# Side-chain swaps in a minibinder against YjbR

The target was the YjbR protein from Actinomycetes.

Target sequence: MATWADVERIALGLPETEPTTAWGRPAFGVRGAWFVLDRAPRPDAVDEDGERLTGLVVLYVEDEEAKLRLAADDSGHFLTTPHFARSRMILVRLAQIPVDELAEVMVESWLVRAPKTLARHYLASVEGNR

Starting minibinder sequence: MPRLPDPSLWRTGPYRYPSEDDYLIAQAIKLVRAERRFARRAGEPLDYRDYLFALIVEKGLLDQ

Predicted complex (target, then binder):
């Protein structure tokens, strides 16, 4: 089970990533582009009892196809709502995602948002790390 | 071994990428995600570096 503290730790381990705000909520961004956001509970995302889900974060994916495939995955970690239609944003349930999988999808979101020269440099450093 | 598509295809899908680089990064993400999912279902260790290395070599990201 992951928490926002895990999001903070992972984000601050990524190049040129710093705290910011987006949509009036805590976020992390790279060179002015946020890539992970603490989503407020909202009526478009509810549990089976109709209660607003908490512990949601917004992440970028590489395209709408990826969003739809992840939201349809039987893992249950991801969801989308009509509010996010035709966007590259997806919701993640922190309470349901293992921390190691959170780290992977956060790196992917960072890669989508970061300047591409920085993304290429990061990928090269991962390969060349001793 | 995963293989990235021809970069000139960056405008052929339903999503309009801002650049060829954005398309390549997107395709790399898709390949790594698929390989991670496959490895997990097979119960095999996934070394994220092995798949990133294949991407780097195949498309020459370091050569830019």
């Amino acid at each position: 089970m992951a928490t926002w503290a895990d999001v903070e730790r992972i984000a601050l381990g990524l190049p040129e990533t710093e705290p910011t705000t987006a949509w009036g909520r805590p976020a992390f961004g790279v060179r002015g582009a946020w890539f992970v956001l603490d989503r407020a509970p909202r009526p478009d995302a509810v549990d089976e009892d109709g209660e607003r889900l908490t512990g949601l974060v917004v992440l970028y994916v590489e395209d709408e196809e990826a969003k739809l495939r992840l939201a349809a995955d039987d893992s249950g970690h991801f969801l989308t709502t009509p509010h996010f239609a035709r966007s590259r944003m997806i919701l993640v349930r922190l309470a349901q995602i293992p921390v190691d999988e959170l780290a992977e999808v956060m790196v992917e979101s960072w890669l989508v948002r970061a300047p591409k020269t920085l993304a290429r440099h990061y990928l090269a450093s991962v390969e060349g790390n001793r | 071994m995963p293989r990235l598509p021809d970069p000139s295809l960056w405008r052929t899908g339903p999503y309009r990428y801002p650049s060829e680089d954005d398309y390549l990064i997107a395709q790399a993400i898709k390949l790594v995600r698929a390989e991670r999912r496959f490895a997990r279902r097979a119960g095999e260790p996934l070394d994220y570096r092995d798949y990133l290395f294949a991407l780097i070599v195949e498309k020459g990201l370091l050569d830019q």

Structures and outcomes alike were computed predictions, with nothing measured in a lab.

## Y17E

The swap Y17E, in a binder loop, was predicted to impair binding. The tyrosine had rested against target D63 and hydrogen-bonded to it, whereas the variant could not be placed reliably. A glutamate there was probably repelled by the target's acidic E62 and D63.

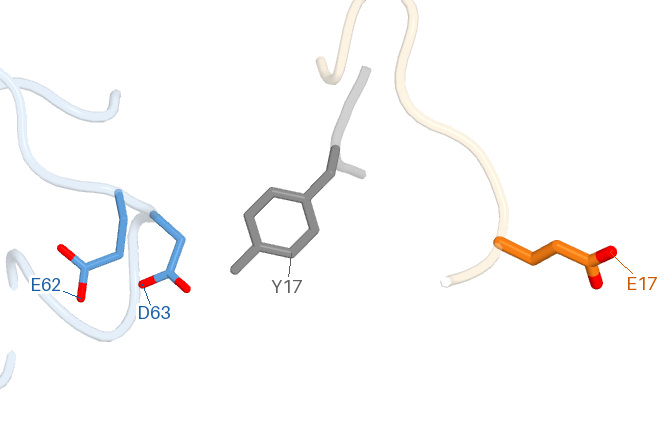
Y17E overlaid on the parent's pose near target E62 and D63, with the old side chain gray, the new one orange and target residues blue. Dashes in these pictures mark polar contacts in a single prediction; the discussion ignores those that don't recur across predictions.

## F53E

In the binder's second helix, F53E had a negative predicted effect. The phenylalanine had leaned on target E127, and its replacement left the binding mode uncertain. Trading a broad ring for a carboxylate beside another carboxylate plausibly cost packing and added repulsion.

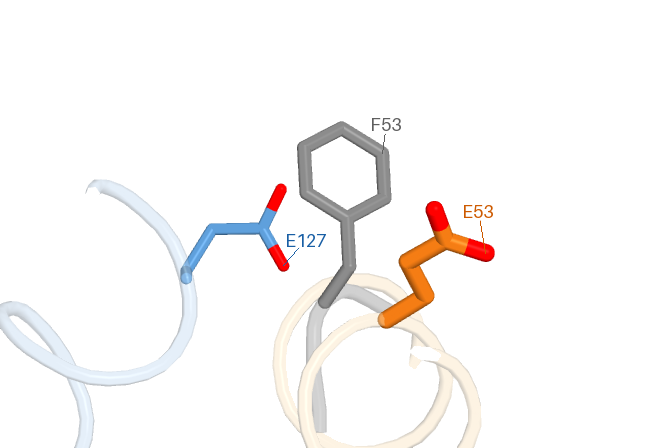
F53E superimposed on the parent's pose, beside target E127.

## R33I/F53M

With R33I in the first helix and F53M in the second, the variant was predicted to bind far worse. Binder R33 had formed salt bridges with target E62 and E108 while touching L70, and F53 had met target E127. No dependable arrangement emerged afterward. Isoleucine cannot pair with those acids, which offered a likely explanation, although the two swaps were not separated.

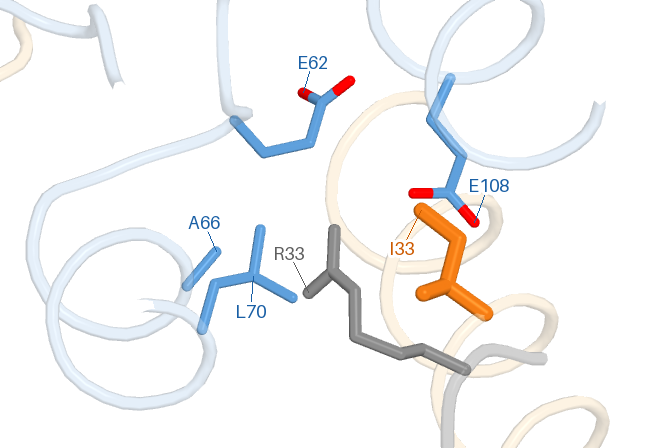
R33I among target E62, A66, L70 and E108.

## R49Y/D50T

The neighboring swaps R49Y/D50T, in the second helix, were predicted to improve binding, and this variant became the parent. R49 had contacted target N129 and hydrogen-bonded to its backbone, whereas Y49 lay against target V107 and V126. D50 had lacked a steady partner, and T50 only grazed target E127 and R130. Elsewhere, binder D47 gained a salt bridge to target R130, while binder R40 lost one to target E104.

Covering two valines with an aromatic ring may have helped, as may removing an acid near target E127, but neither swap was tested alone.

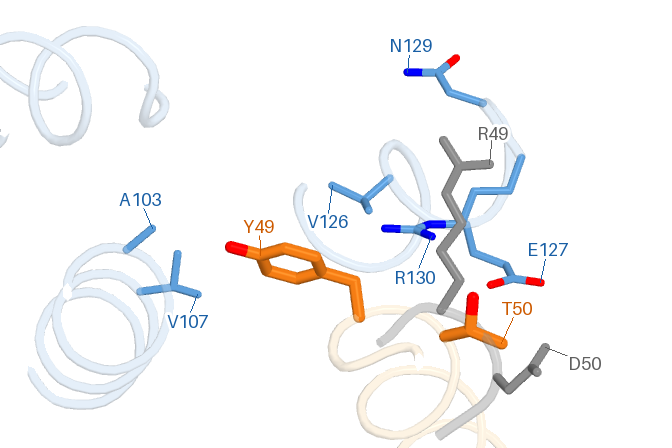
R49Y/D50T with target A103, V107, V126, E127, N129 and R130.

## F38R/F53R

The predicted effect of F38R/F53R was positive, and both swaps were carried forward. Position 38, in the first helix, had no lasting target contact before or after. F53 had lain against target L123, A124 and E127; R53 touched L123 and V126 and hydrogen-bonded to the L123 backbone. Binder D47 exchanged its bridge to target R130 for contact with G128.

Arginine can pack with its stem while donating hydrogen bonds from its tip, which may have suited this site. Either arginine could also have helped through general attraction to an acidic surface.

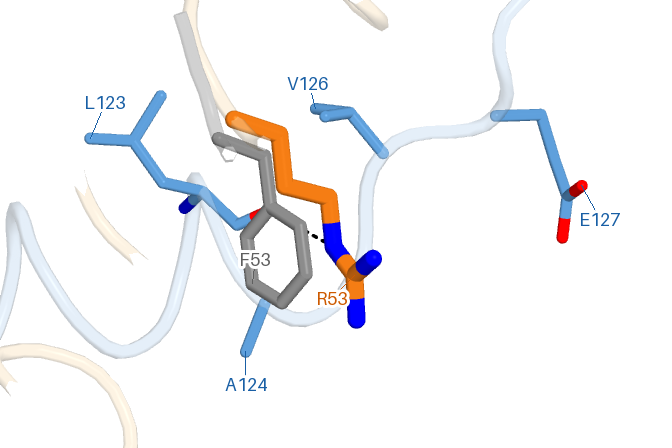
F53R beside target L123, A124, V126 and E127.

## D47S

D47S, in the loop between the binder's helices, was predicted to weaken binding. The aspartate had touched target G128, but serine found no steady partner, and binder I25 also lost contact with target L111. That distant loss suggested a shift in how the binder sat, though the cause was unclear.

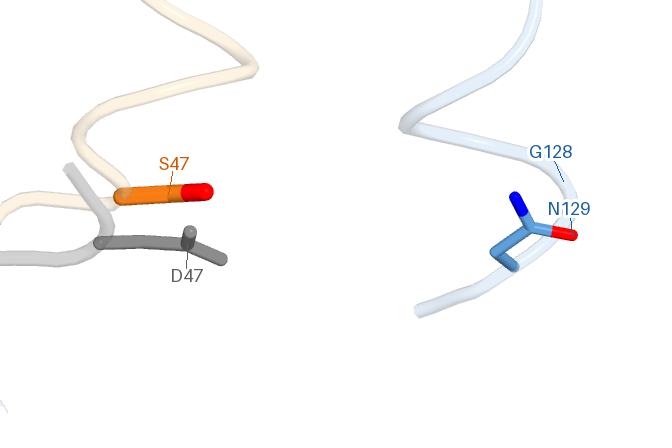
D47S near target G128 and N129.

## V32K

The first-helix variant V32K was predicted to bind worse than the parent. Valine had only brushed target E108, while lysine formed salt bridges with both E104 and E108, and binder Y48 gained a hydrogen bond to the E104 backbone. However, binder R36 lost its bridge to E108, and binder D47 and L52 parted from target G128 and L123, respectively. The lysine may simply have competed for acids that already had partners.

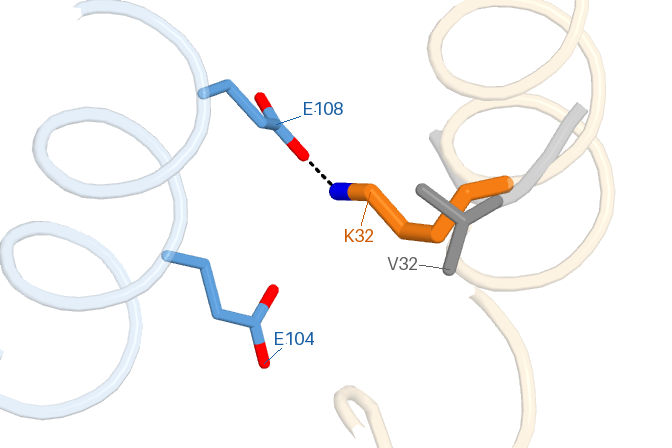
V32K with target E104 and E108.

## L46F/T50D

Combining the loop swap L46F with the reversion T50D left predicted binding about the same, so the parent stayed. Neither residue at 46 engaged the target steadily, and D50 gave up threonine's faint contact with target G128. Binder V57 gained contacts with target L123 and A124, perhaps offsetting the losses of binder D21, R36 and D47 with target R120, E108 and G128, respectively.

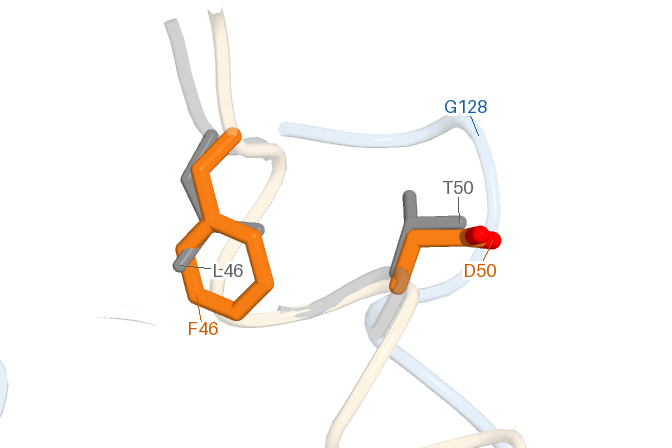
L46F/T50D with target G128.

## R33L/R53I

R33L/R53I, one swap in each helix, had a strongly negative predicted effect. The binder adopted a different pose, in which L33 touched target E62 and E108 without arginine's salt bridges. I53 met target L123 and E127 but lacked the hydrogen bond to the L123 backbone. Both swaps removed polar interactions, so either could have contributed.

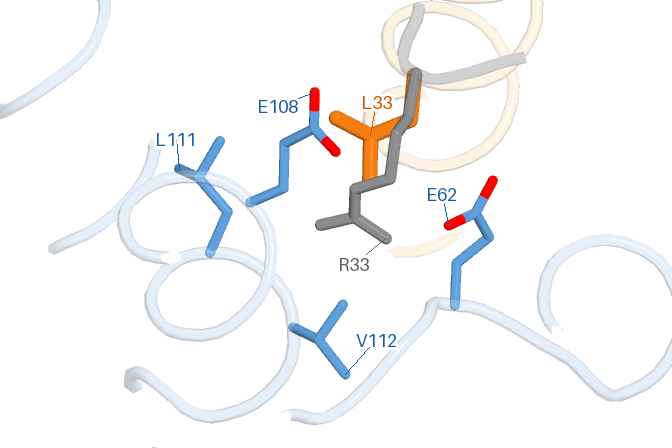
R33L with target E62, E108, L111 and V112, the parent binder overlaid on the variant's pose.

## V32A/Y49F

V32A/Y49F left predicted binding essentially unchanged and was not kept. Alanine lost valine's marginal contact with target E108. In this parent Y49 lay against target V107 and R130, and F49 kept V107 while meeting E104. Binder D47 and L62 also let go of target G128 and L123. The ring at 49 seemed to matter more than its hydroxyl.

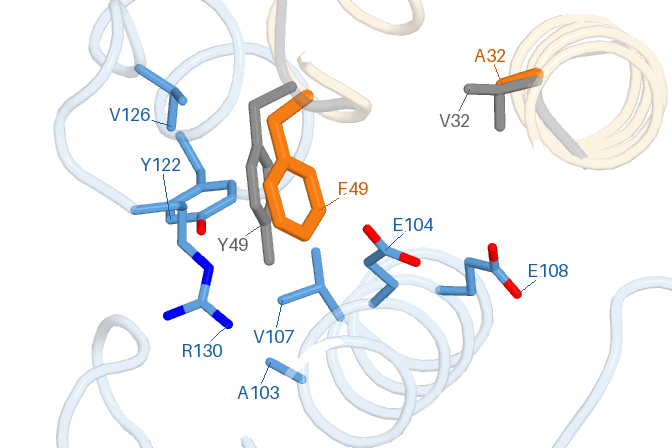
V32A/Y49F with target A103, E104, V107, E108, Y122, V126 and R130.

## D22A/Y48K

Together, D22A in the first helix and Y48K in the second were predicted to impair binding. Alanine abandoned the salt bridge and packing that D22 had made with target K116. Y48 had covered target E104 and E108 and hydrogen-bonded to the latter, while lysine retained only contact with E104, forming no salt bridge. Among other shifts, binder I25 came away from target L111. Either swap could have explained the decline.

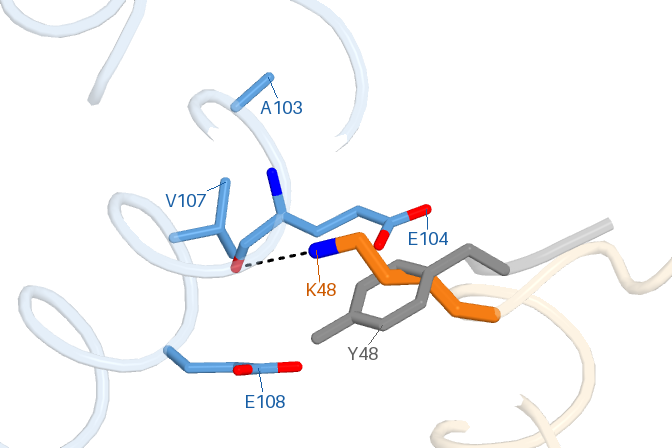
Y48K beside target A103, E104, V107 and E108.

## R33L

With R33L alone, the binder was predicted to bind far worse. Arginine had linked target E62 and E108 and rested on L70, and the leucine variant had no trustworthy placement. This isolated position 33 and agreed with both earlier variants that removed its arginine. A positive charge between those two acids appeared to anchor the interface.

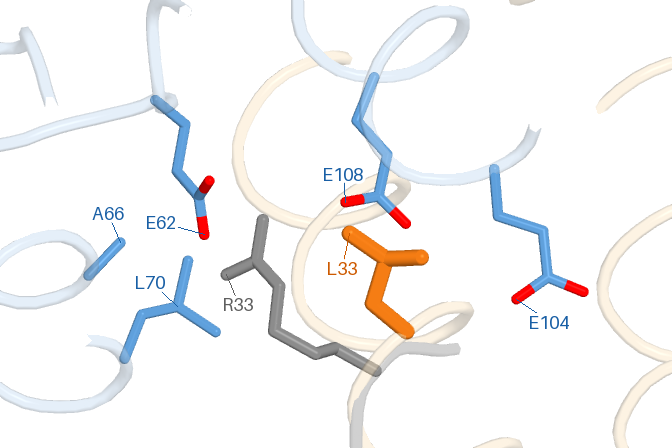
R33L overlaid on the parent's pose among target E62, A66, L70, E104 and E108.

## I56W

I56W, in the second helix, was predicted to improve binding greatly and gave the new parent. Isoleucine had reached only target L123, whereas tryptophan spread across R120, L123 and A124. Its broad indole probably covered this face of the target helix more completely. That evidently outweighed the packing lost by binder D47, Y48 and L62 against target G128, E108 and A124, respectively.

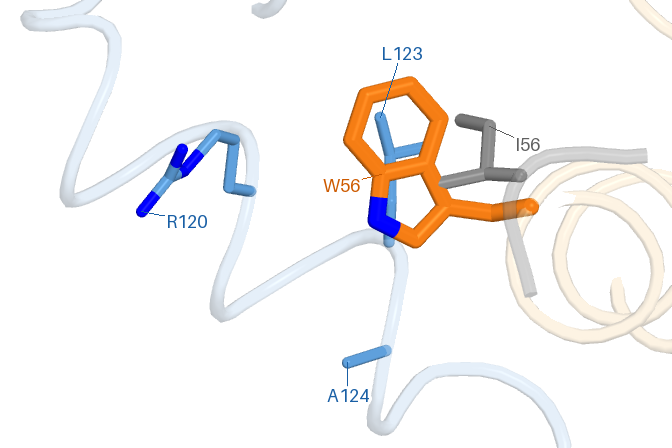
I56W against target R120, L123 and A124.

## Y15H

The loop swap Y15H was about neutral for predicted binding and was not retained. Histidine preserved the contact with target D63 but lost tyrosine's packing and hydrogen bond with target R88, suggesting that the R88 interaction added little.

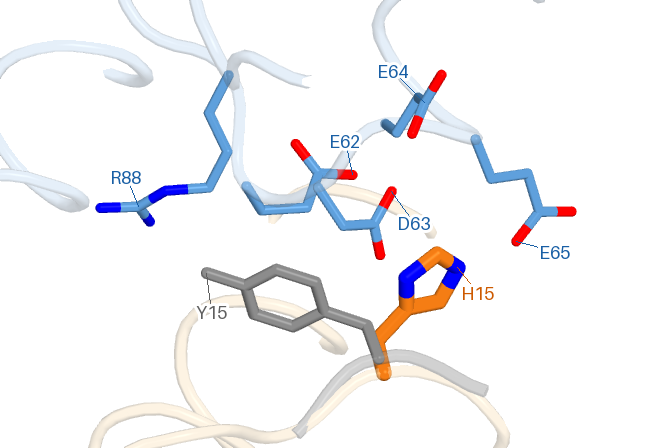
Y15H near target E62, D63, E64, E65 and R88.

## I25D/L52F

For I25D/L52F, spanning both helices, the predicted effect was large and negative. Binder I25 and L52 had made hydrophobic contacts with target L111 and L123, respectively, and the variant's position could not be established. Pressing a carboxylate against leucine was probably costly, although crowding by the larger F52 could not be excluded.

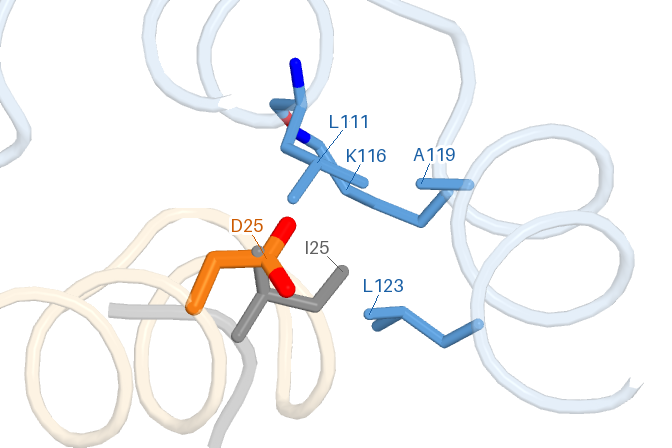
I25D superimposed on the parent's pose, with target L111, K116, A119 and L123.

## Q27R

In the first helix, Q27R was predicted to make binding worse. Neither glutamine nor arginine touched the target consistently, so the contacts did not explain the result.

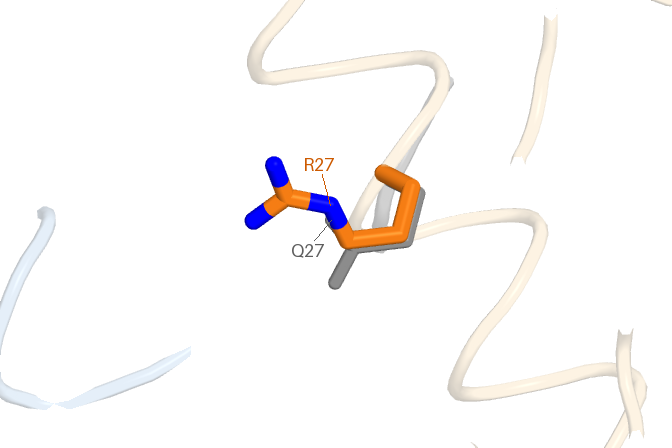
Q27R, with no target residue close enough to be drawn.

## Y48F/Y49F

Removing two second-helix hydroxyls through Y48F/Y49F was predicted to impair binding severely. Y48 had hydrogen-bonded to target E108 and the E104 backbone; F48 lay against both residues and V107 but made neither bond. At 49, the target partners changed from V126 and E127 to V107 and V126, and binder R33 lost contact with target L70. Because Y49F had been tolerated alongside V32A, the Y48 hydroxyl was the likelier cause, though that comparison involved a different parent.

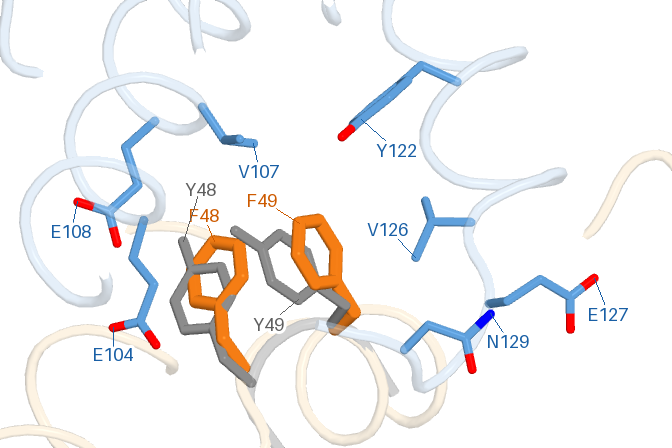
Y48F/Y49F with target E104, V107, E108, Y122, V126, E127 and N129.

## K30V/R37K

The first-helix pair K30V/R37K made no appreciable difference to predicted binding, and the parent stood. Valine still touched target E62 but lost lysine's salt bridges to E62, D63 and E65. K37 formed a bridge with target D73, which R37 had only skimmed, while binder Y15 disengaged from target R88. Either the K30 bridges were worth less than they looked, or the new one compensated.

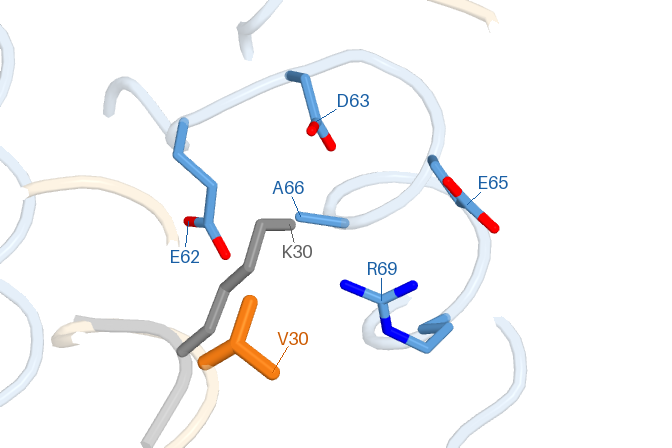
K30V near target E62, D63, E65, A66 and R69.

## I29H/R36P

The variant carrying I29H/R36P, both in the first helix, was predicted to bind far worse than the parent. Binder I29 had nestled against target E62, E108 and L111, while binder R36 had lain along target E104 and formed salt bridges with it and E108. After the swaps, the binder could not be positioned with any certainty. Proline cannot make those bridges and tends to disrupt a helix, and the more polar histidine may have fitted poorly against L111, but the two effects could not be told apart.

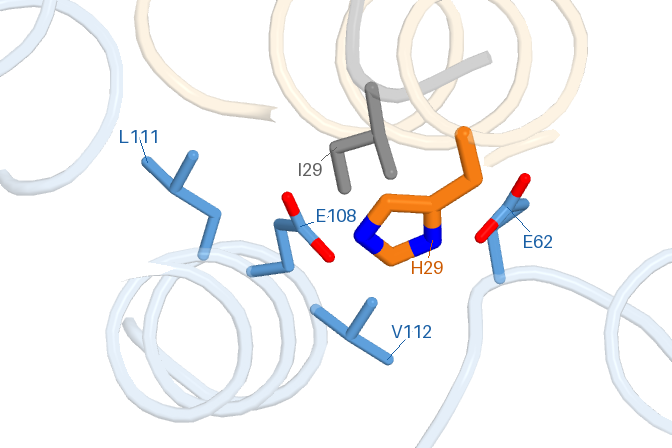
I29H overlaid on the parent's pose, with target E62, E108, L111 and V112.

## F38R/R49Y/D50T/F53R/I56W

The best design overall was the I56W variant, which inherited R49Y/D50T and F38R/F53R. It was predicted to bind far better than the start, with a confidently modelled interface.

Final sequence: MPRLPDPSLWRTGPYRYPSEDDYLIAQAIKLVRAERRRARRAGEPLDYYTYLRALWVEKGLLDQ

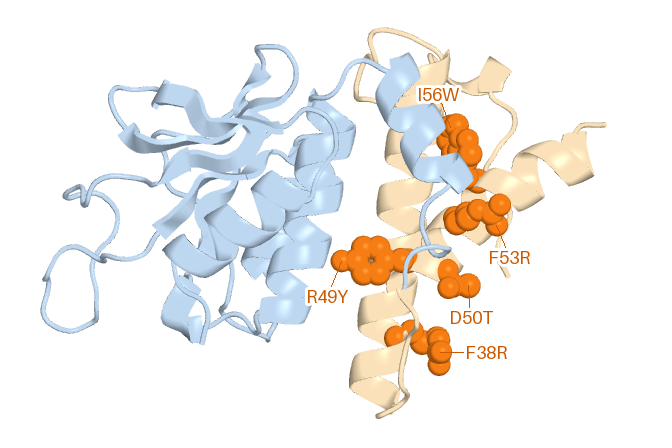
The whole final complex, with the target pale blue, the binder pale orange and side chains that differ from the start as orange spheres.

## What the predictions favored

On the binder's first helix, the predictions favored basic side chains placed to meet the target's acids, above all R33 between target E62 and E108. In the final model, binder R36 also paired with target E104 and E108, R40 with E101, and R41 with D74. The charges were reversed at the other end of that helix, where binder D21 and D22 met target R120 and K116. In between, the aliphatic I25 and I29 covered target L111.

On the second helix, the preferred set was a hydrogen-bonding tyrosine at 48, an aromatic ring at 49, leucine at 52, arginine at 53 and especially tryptophan at 56, lying across target R120, L123 and A124.

The predictions argued against acids at binder positions 17 and 53 and a hydrophobic replacement for R33, and probably against an acid at 25 or a proline at 36. They also disfavored serine at 47 and added positive charge at 27 or 32, so an acidic target did not reward basic residues everywhere.